# Reshaping a minibinder against a DUF5615 domain

The target is a DUF5615 domain-containing protein from a Chloroflexota bacterium, or possibly one domain of it: MSQPKIRFYLDENMDPKISEQLRRRGLDALSARDVGLLNVADGVQLRFAAAHGRVLCSKDSDFADPANWVVKHDGIAYFPDRSVSIGYAINALLELYRKETAENLKNSLRYL

The starting binder has 64 residues: QEVEEIRKEIARLYNYKNAAEARERAREIVAKVHGVDISKEEKDDLIFKIASLVLELREREQQQ

Here is the predicted structure of the unmutated complex.
């Protein structure tokens, strides 16, 4: 068994086409909309991503403040531009996947 | 009480063989959760459990 690859979880504010396109490229990506975890507190989104060993992908600046990290987690990929395009987000997450390990992202924040 | 019936409906999600049918039923249960007079935190905990079940069923189906 090789080193585990990054698995992604996109919160409800990320376009679900991003997760669809990542999956078409063979990555393990899930959206909050895929599982119906909608209209819940931000802490619940982070708890869910962590419970399932996934990097939380979000545009919500609350996740960029470690004071809001309610649990130990498998990483946060934060997009500070709320207008981020689908294409930009896909490319940024693919690059993250290529250059980072799942281990390196534990309890860490990356600005994308 | 109404919450206890919702918990039973959640438990029955384990019995679905088809992830798409389970997700449709889960959507109905979530709608009921939003209508119950309980705290936001309690609603969020129920929705979290439902979402976890949906994900588990999706992953089980994908391994077939």
């Amino acid at each position: 068994m090789s080193q585990p690859k990054i698995r992604f979880y996109l919160d409800e504010n990320m376009d679900p086409k991003i997760s669809e396109q990542l999956r078409r490229r063979g990555l393990d990506a899930l959206s909050a909309r895929d599982v119906g975890l909608l209209n819940v507190a931000d802490g619940v989104q982070l708890r869910f991503a962590a419970a399932h060993g996934r990097v939380l992908c979000s545009k919500d600046s609350d996740f960029a403040d470690p004071a809001n990290w309610v649990v130990k987690h498998d990483g946060i990929a934060y997009f500070p531009d709320r207008s981020v395009s689908i294409g930009y987000a896909i490319n940024a997450l693919l690059e993250l996947y290529r250059k980072e390990t799942a281990e390196n992202l534990k309890n860490s924040l990356r600005y994308l | 009480q109404e919450v206890e019936e919702i918990r039973k409906e959640i438990a029955r999600l384990y019995n679905y063989k088809n992830a798409a049918e389970a997700r449709e039923r889960a959507r109905e249960i979530v709608a009921k959760v939003h209508g119950v007079d309980i705290s936001k935190e309690e609603k969020d905990d129920l929705i979290f459990k439902i979402a976890s079940l949906v994900l588990e069923l999706r992953e089980r189906e994908q391994q077939q």

All structures and binding effects described here come from computational prediction, and none has been measured.

The site has a nonpolar middle, made of target Leu30, Val35, Leu37, Val40, Val44 and Phe48. Around it lie target Arg7, Arg23, Arg47, Arg54, Asp34 and His52, along with exposed backbone at Asn39 and Ala41. The binder lays its third helix across this surface. Binder Lys40, Asp44 and Asp45 sit at one end of the contact, Arg58 and Glu59 at the other, and Ile47, Phe48, Ala51, Val54 and Leu55 in between.

Each mutant is built from and compared with the reference, meaning the best design so far. Initially that is the starting binder.

## Along the third helix

Mutant 1 combines D44Y and D45F, and predicted affinity decreases sharply. In the reference, binder Asp44 rests against target Val40 and Val44 and hydrogen-bonds to the backbone of Ala41, while binder Asp45 forms a salt bridge with target Arg47. The tyrosine still lies against that patch but lacks the hydrogen bond, and the phenylalanine finds no lasting partner. Binder Lys40 also loses its hydrogen bond to the backbone of target Asn39. The rings seem to give up polar interactions for little return, though the cost cannot be divided between them.

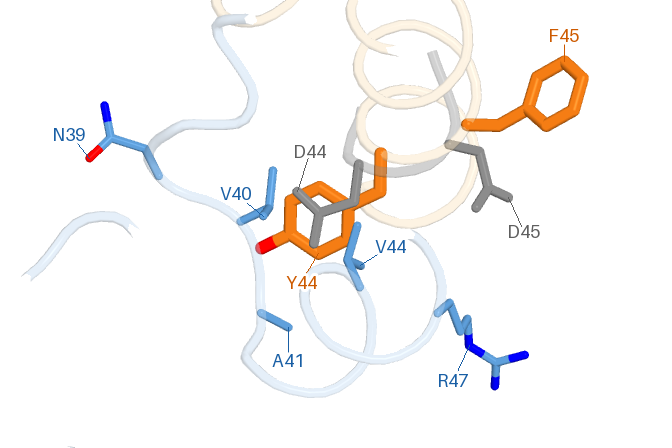
D44Y and D45F near target Asn39, Val40, Ala41, Val44 and Arg47, with old side chains in gray, new ones in orange and target residues in blue. These views use one predicted model apiece and draw its polar contacts as dashes; the description keeps to bonds found in a majority of the models.

With E59W, mutant 2, predicted affinity decreases. Binder Glu59 pairs with target Arg7 and Arg54, whereas the tryptophan makes no consistent contact with the target. An indole can stack against arginine, but here it does not, so the likely cost is the loss of the salt bridges with nothing in their place.

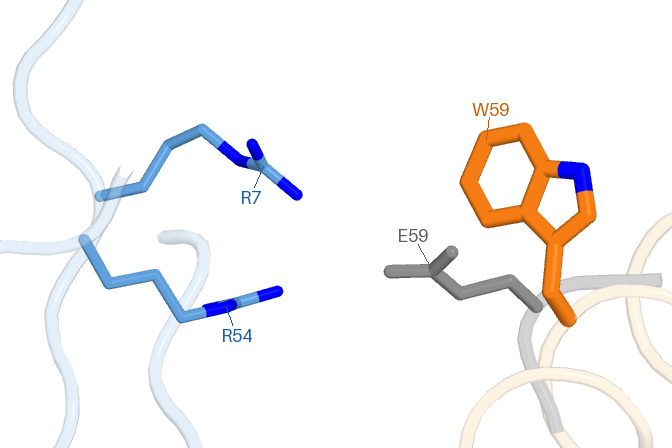
E59W beside target Arg7 and Arg54.

Mutant 3 carries D44E and L55Y and shows a large decrease in predicted affinity. Glutamate, a methylene longer than aspartate, keeps only the contact with target Val44. Binder Leu55 sits among target Leu30, Phe48 and His52; tyrosine retains these neighbors, adds Val35 and hydrogen-bonds to Arg7. Elsewhere, binder Lys40 parts from target Asn39, binder Ile47 from target Leu37, and binder Glu59 from target Arg7. Losses spread this widely suggest that the helix seats differently, through either change or both.

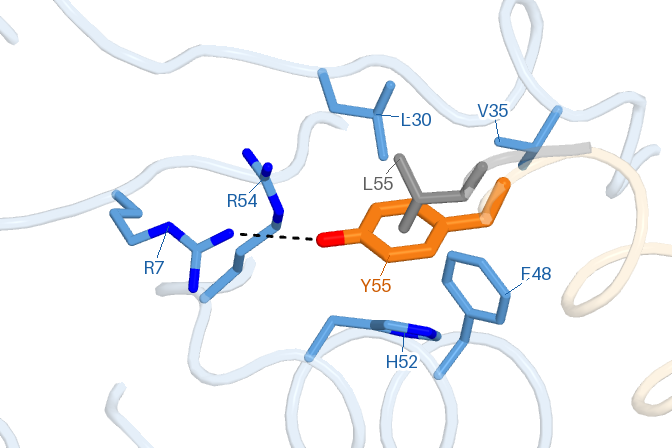
L55Y among target Arg7, Leu30, Val35, Phe48, His52 and Arg54.

D44G with R58K, mutant 4, also decreases predicted affinity steeply. Glycine leaves binder position 44 with only a faint contact to target Val44. Binder Arg58 lies against target Leu30 and Asp34, which the lysine merely grazes. The bond from binder Lys40 to target Asn39 disappears, as does the bridge from binder Glu59 to target Arg54. Both ends of the interface loosen, and either could account for the result.

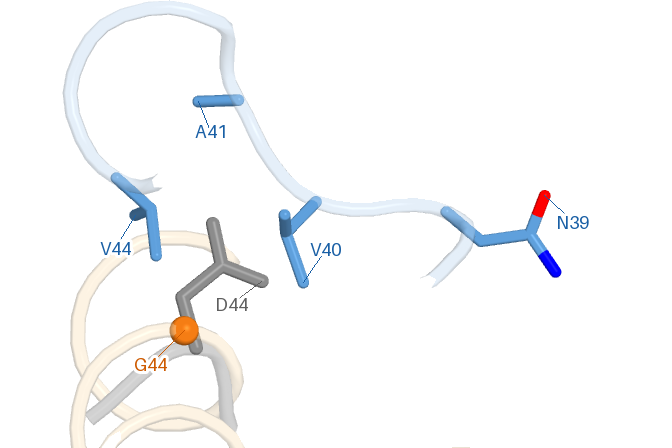
D44G next to target Asn39, Val40, Ala41 and Val44.

Mutant 5, R58Y, leaves predicted affinity essentially unchanged. Binder Arg58 sits close to the like charge of target Arg23. Tyrosine removes that repulsion and leans on target Arg23 and Leu30, but gives up Asp34, while binder Leu55 picks up a contact with target Arg54. The gains and losses plausibly cancel, and the change is not kept.

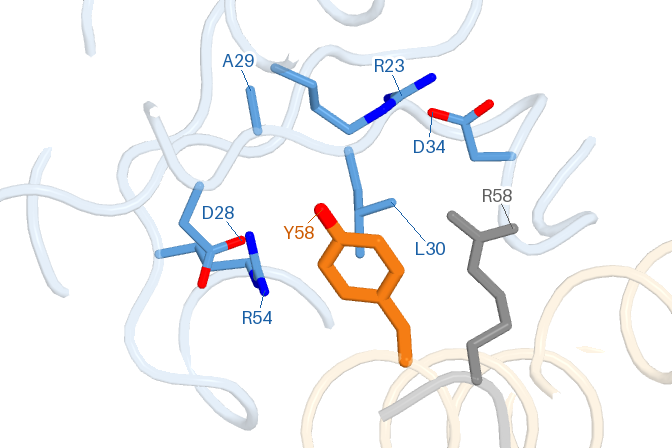
R58Y with target Arg23, Leu30, Asp34 and Arg54 nearby.

For D44V alone, mutant 6, the decrease in predicted affinity is large. The new valine touches target Val44 but neither reaches Val40 nor bonds to the Ala41 backbone. Binder Lys40 again lets go of target Asn39, and binder Ile47 loses target Val40. This mutant isolates position 44, and suggests that a nonpolar side chain cannot stand in for a short hydrogen-bond acceptor, even beside the target's valines.

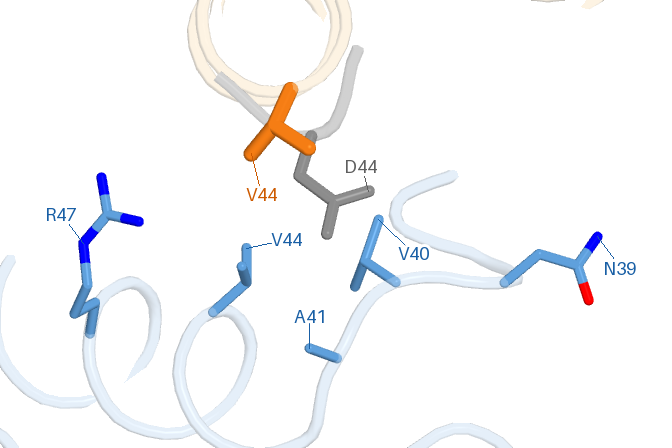
D44V facing target Asn39, Val40, Ala41, Val44 and Arg47.

## The nonpolar middle and the neighboring loop

Mutant 7 joins K40G to A51L, and predicted affinity decreases greatly. In the reference, binder Lys40 bonds to the backbone of target Asn39, and binder Ala51 fits against target Val35, Leu37 and Phe48. The mutant cannot be placed reliably on the target, so it has no new contacts to interpret. Leucine may be too bulky for the space around the alanine, but the missing lysine could also contribute.

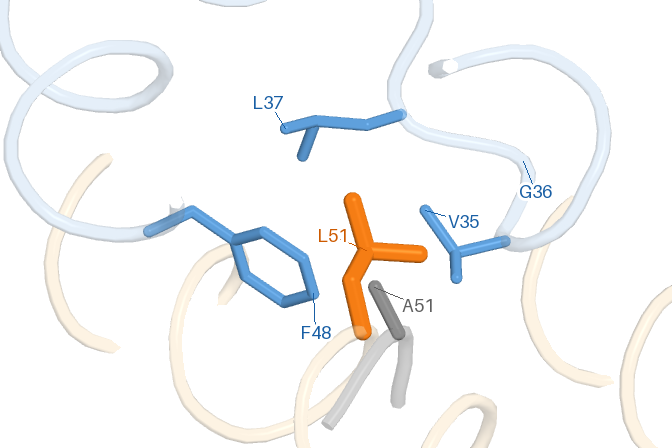
A51L opposite target Val35, Gly36, Leu37 and Phe48.

R23K and K40S, together in mutant 8, decrease predicted affinity. Binder Arg23, on the second helix, only brushes target Asp34; lysine makes firmer contact there and hydrogen-bonds to the backbone of target Arg33. The short serine at binder position 40 loses the bond to target Asn39 and finds no substitute. That loss may outweigh the new bond, although neither change is tested alone.

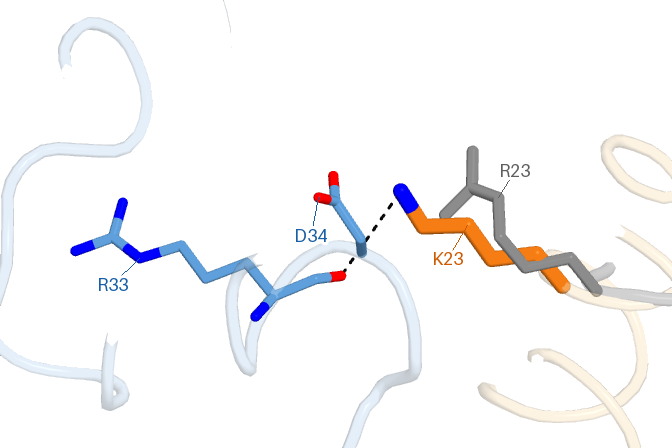
R23K alongside target Arg33 and Asp34.

Mutant 9 is F48W, and it brings a steep decrease in predicted affinity. Binder Phe48 lies against target Arg47 and the target's own Phe48. Tryptophan keeps these and extends to target Val44 and Ala51, yet binder Glu59, three turns away, loses its bridge to target Arg54. One reading is that the larger ring props the helix out of position, so touching more of the target need not mean a better fit.

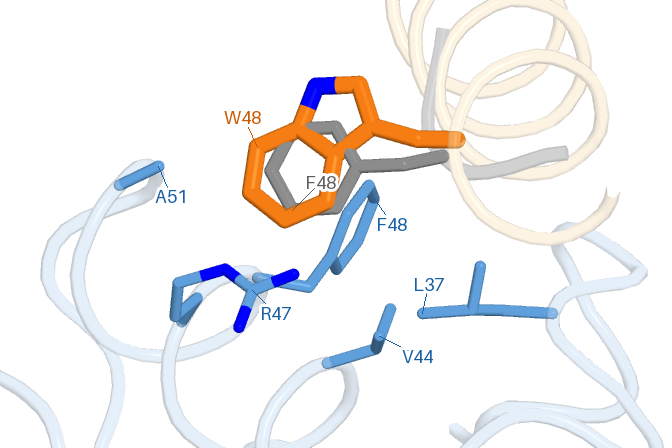
F48W amid target Leu37, Val44, Arg47, Phe48 and Ala51.

In mutant 10, with F48D and V54G, predicted affinity again decreases sharply. The changes remove the binder ring that meets target Arg47 and Phe48 and the valine that meets target Val35. No dependable bound arrangement emerges, so contacts cannot explain the result. On general grounds, a carboxylate is costly to bury against nonpolar surface, and glycine can weaken a helix.

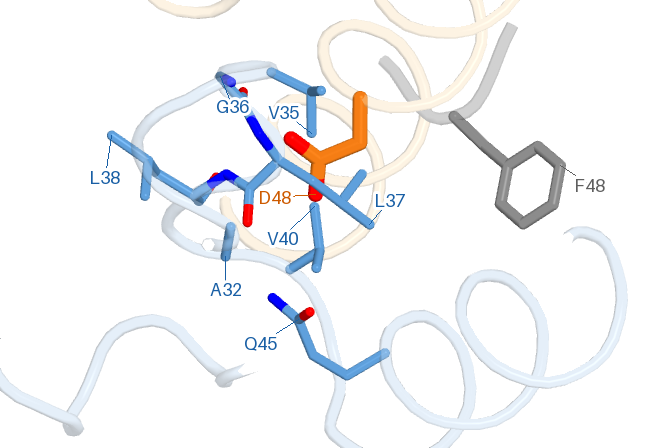
F48D, with the mutant overlaid on the reference pose, shown with target Ala32, Val35, Gly36, Leu37, Leu38, Val40 and Gln45.

## The polar edges and the patch around target Leu30

Mutant 11 makes the changes D44E and E59D, and predicted affinity decreases strongly. This time binder Glu44 keeps the aspartate's contacts, including the bond to target Ala41, although binder Lys40 loses target Asn39. The shorter Asp59 hardly reaches target Arg7 and forms no salt bridge. Since charge is conserved at both positions, side-chain length and geometry are the probable cause.

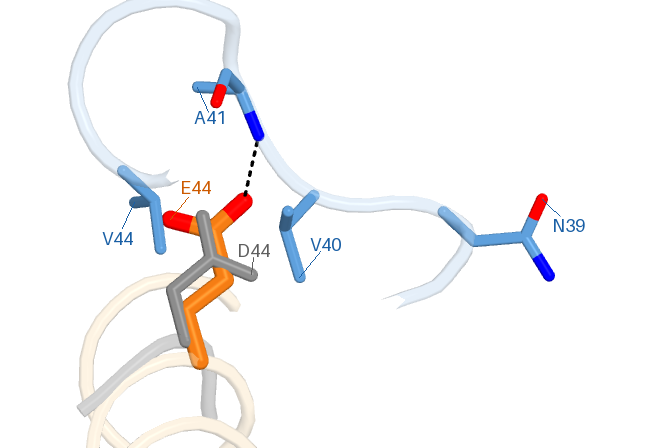
D44E beside target Asn39, Val40, Ala41 and Val44.

Pairing K40I with L55E in mutant 12 gives a large decrease in predicted affinity. Isoleucine drops the bond to target Asn39 and has no stable partner. Binder Glu55 still touches target Leu30 and His52 but leaves Phe48. It forms a salt bridge with target Arg54 just as binder Glu59 loses its own. Position 55 therefore appears to surrender nonpolar packing for an interaction the binder already has.

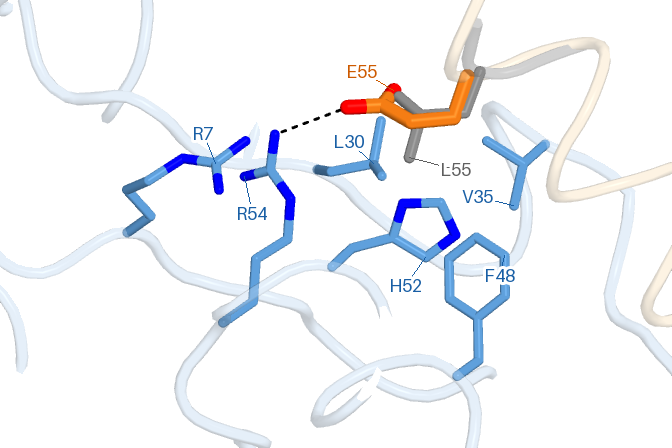
L55E near target Arg7, Leu30, Val35, Phe48, His52 and Arg54.

Mutant 13 has R23K and L55I, and its predicted affinity decreases. Binder Lys23 meets target Asp34 more closely than the arginine does, and binder Ile55 keeps target Leu30, Phe48 and His52 while adding Val35. These contacts do not explain the decrease. Isoleucine's beta branch may suit the helix less well, but R23K, shared with mutant 8, could also be responsible. The starting binder is still the reference.

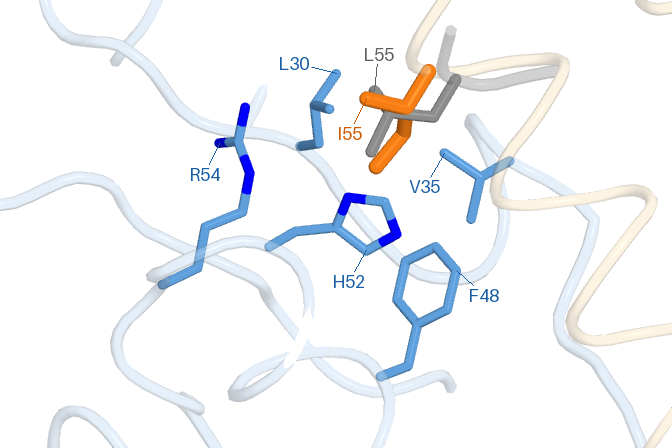
L55I against target Leu30, Val35, Phe48, His52 and Arg54.

## The face opposite target Val35 and Phe48

With A51G, mutant 14, predicted affinity increases. The alanine's methyl group presses on target Val35, Leu37 and Phe48, which glycine only skims. The gains appear on the second helix, where binder Arg23 now meets target Arg33 and binder Arg27 meets target Gly36 and Leu38. Meanwhile binder Lys40 loses its bond to target Asn39, and binder Asp44 loses target Val40 and the Ala41 bond. Removing the methyl may let the binder settle at an angle that engages the second helix, making those hydrogen bonds dispensable. This mutant becomes the reference.

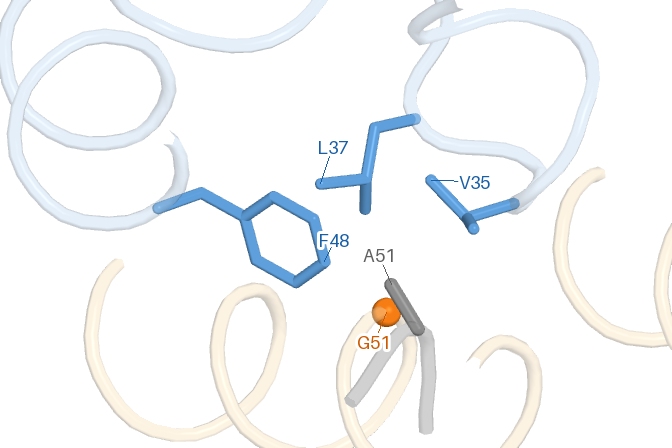
A51G opposite target Val35, Leu37 and Phe48.

Mutant 15 adds V54N and R58F, and predicted affinity decreases sharply. Asparagine retains the valine's contact with target Val35 and hydrogen-bonds to its backbone. In the current reference, binder Arg58 forms a salt bridge with target Asp34; phenylalanine stays against target Leu30 and Asp34 but cannot pair with the charge. Binder Arg23 also loses target Arg33. The missing bridge and the cost of stripping water from an amide are both plausible causes, and neither change is kept.

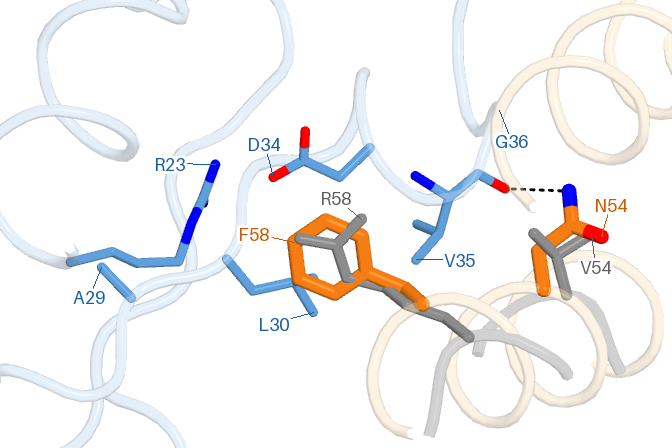
R58F and V54N with target Arg23, Leu30, Asp34, Val35 and Gly36.

Mutant 16 introduces I47L and F48V, and predicted affinity increases. Binder Ile47 touches only target Val40 in the reference, whereas leucine reaches Val44 as well. At binder position 48, valine keeps target Arg47 but gives up the ring's contacts with target Phe48 and Ala51. Binder Ser52 gains a hydrogen bond to target His52, while binder Arg23 loses target Arg33. Less bulk at position 48 may allow a closer approach, consistent with the tryptophan result, but the leucine could equally supply the benefit. Both changes are carried forward.

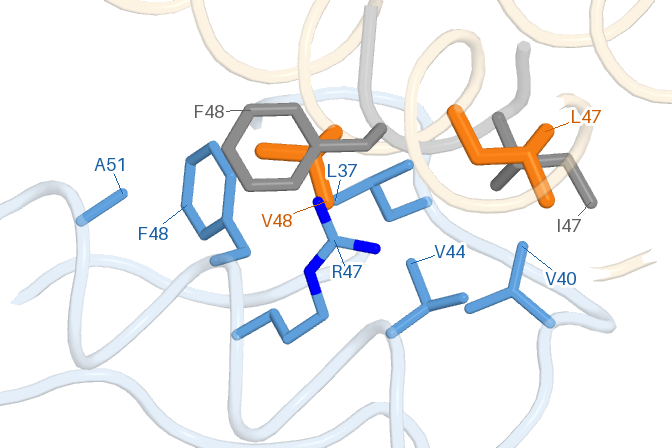
F48V and I47L among target Leu37, Val40, Val44, Arg47, Phe48 and Ala51.

## The interface as a whole

The best design is mutant 16, which carries I47L, F48V and A51G. Its predicted affinity is far above that of the starting binder, and its interface is modelled with confidence.

Its sequence is: QEVEEIRKEIARLYNYKNAAEARERAREIVAKVHGVDISKEEKDDLLVKIGSLVLELREREQQQ

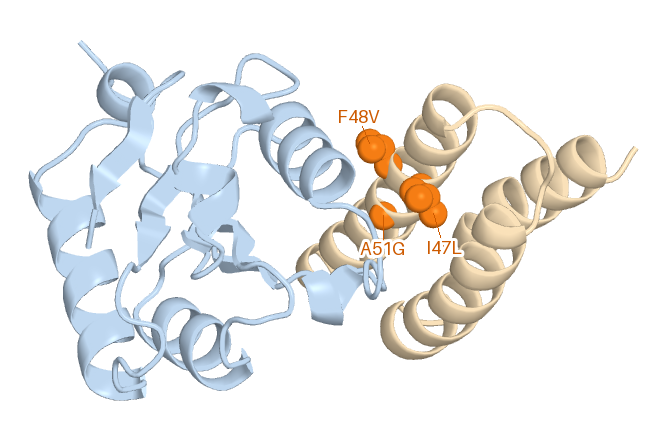
The whole final complex, with the target in pale blue, the binder in pale orange and the changes I47L, F48V and A51G as orange spheres.

The predictions favor a helix with compact, nonpolar side chains over the middle of the site. Binder Leu47 covers target Val40 and Val44, binder Val48 meets target Arg47, and binder Val54 meets target Val35. Binder Leu55 sits among target Leu30, Val35, Phe48 and His52. Glycine is preferred to alanine at position 51, apparently because it leaves room for the second helix to approach. From that helix, in the final model, binder Arg23 touches target Asp34, binder Arg27 lies on target Gly36 and Leu38, and binder His34 bonds to the backbone of target Asn39.

Around this core, the predictions favor polar partners: binder Asp45 for target Arg47, binder Ser52 for target His52, and binder Arg58 for target Asp34, although tyrosine does about as well at position 58 in the starting binder. Binder Asp44 and Glu59 are preferred to the replacements tried, but those tests all precede A51G, and their original hydrogen bond and salt bridges are absent from the final model.

The clearest things to avoid, each tested alone, are valine at binder position 44 and tryptophan at 48 or 59. Paired changes also argue, less firmly, against bulk at 51, acidic side chains at 48 or 55, and giving up the valine at 54. Overall, the predictions reward a binder that seats well as a whole more than one that adds contacts at a single position.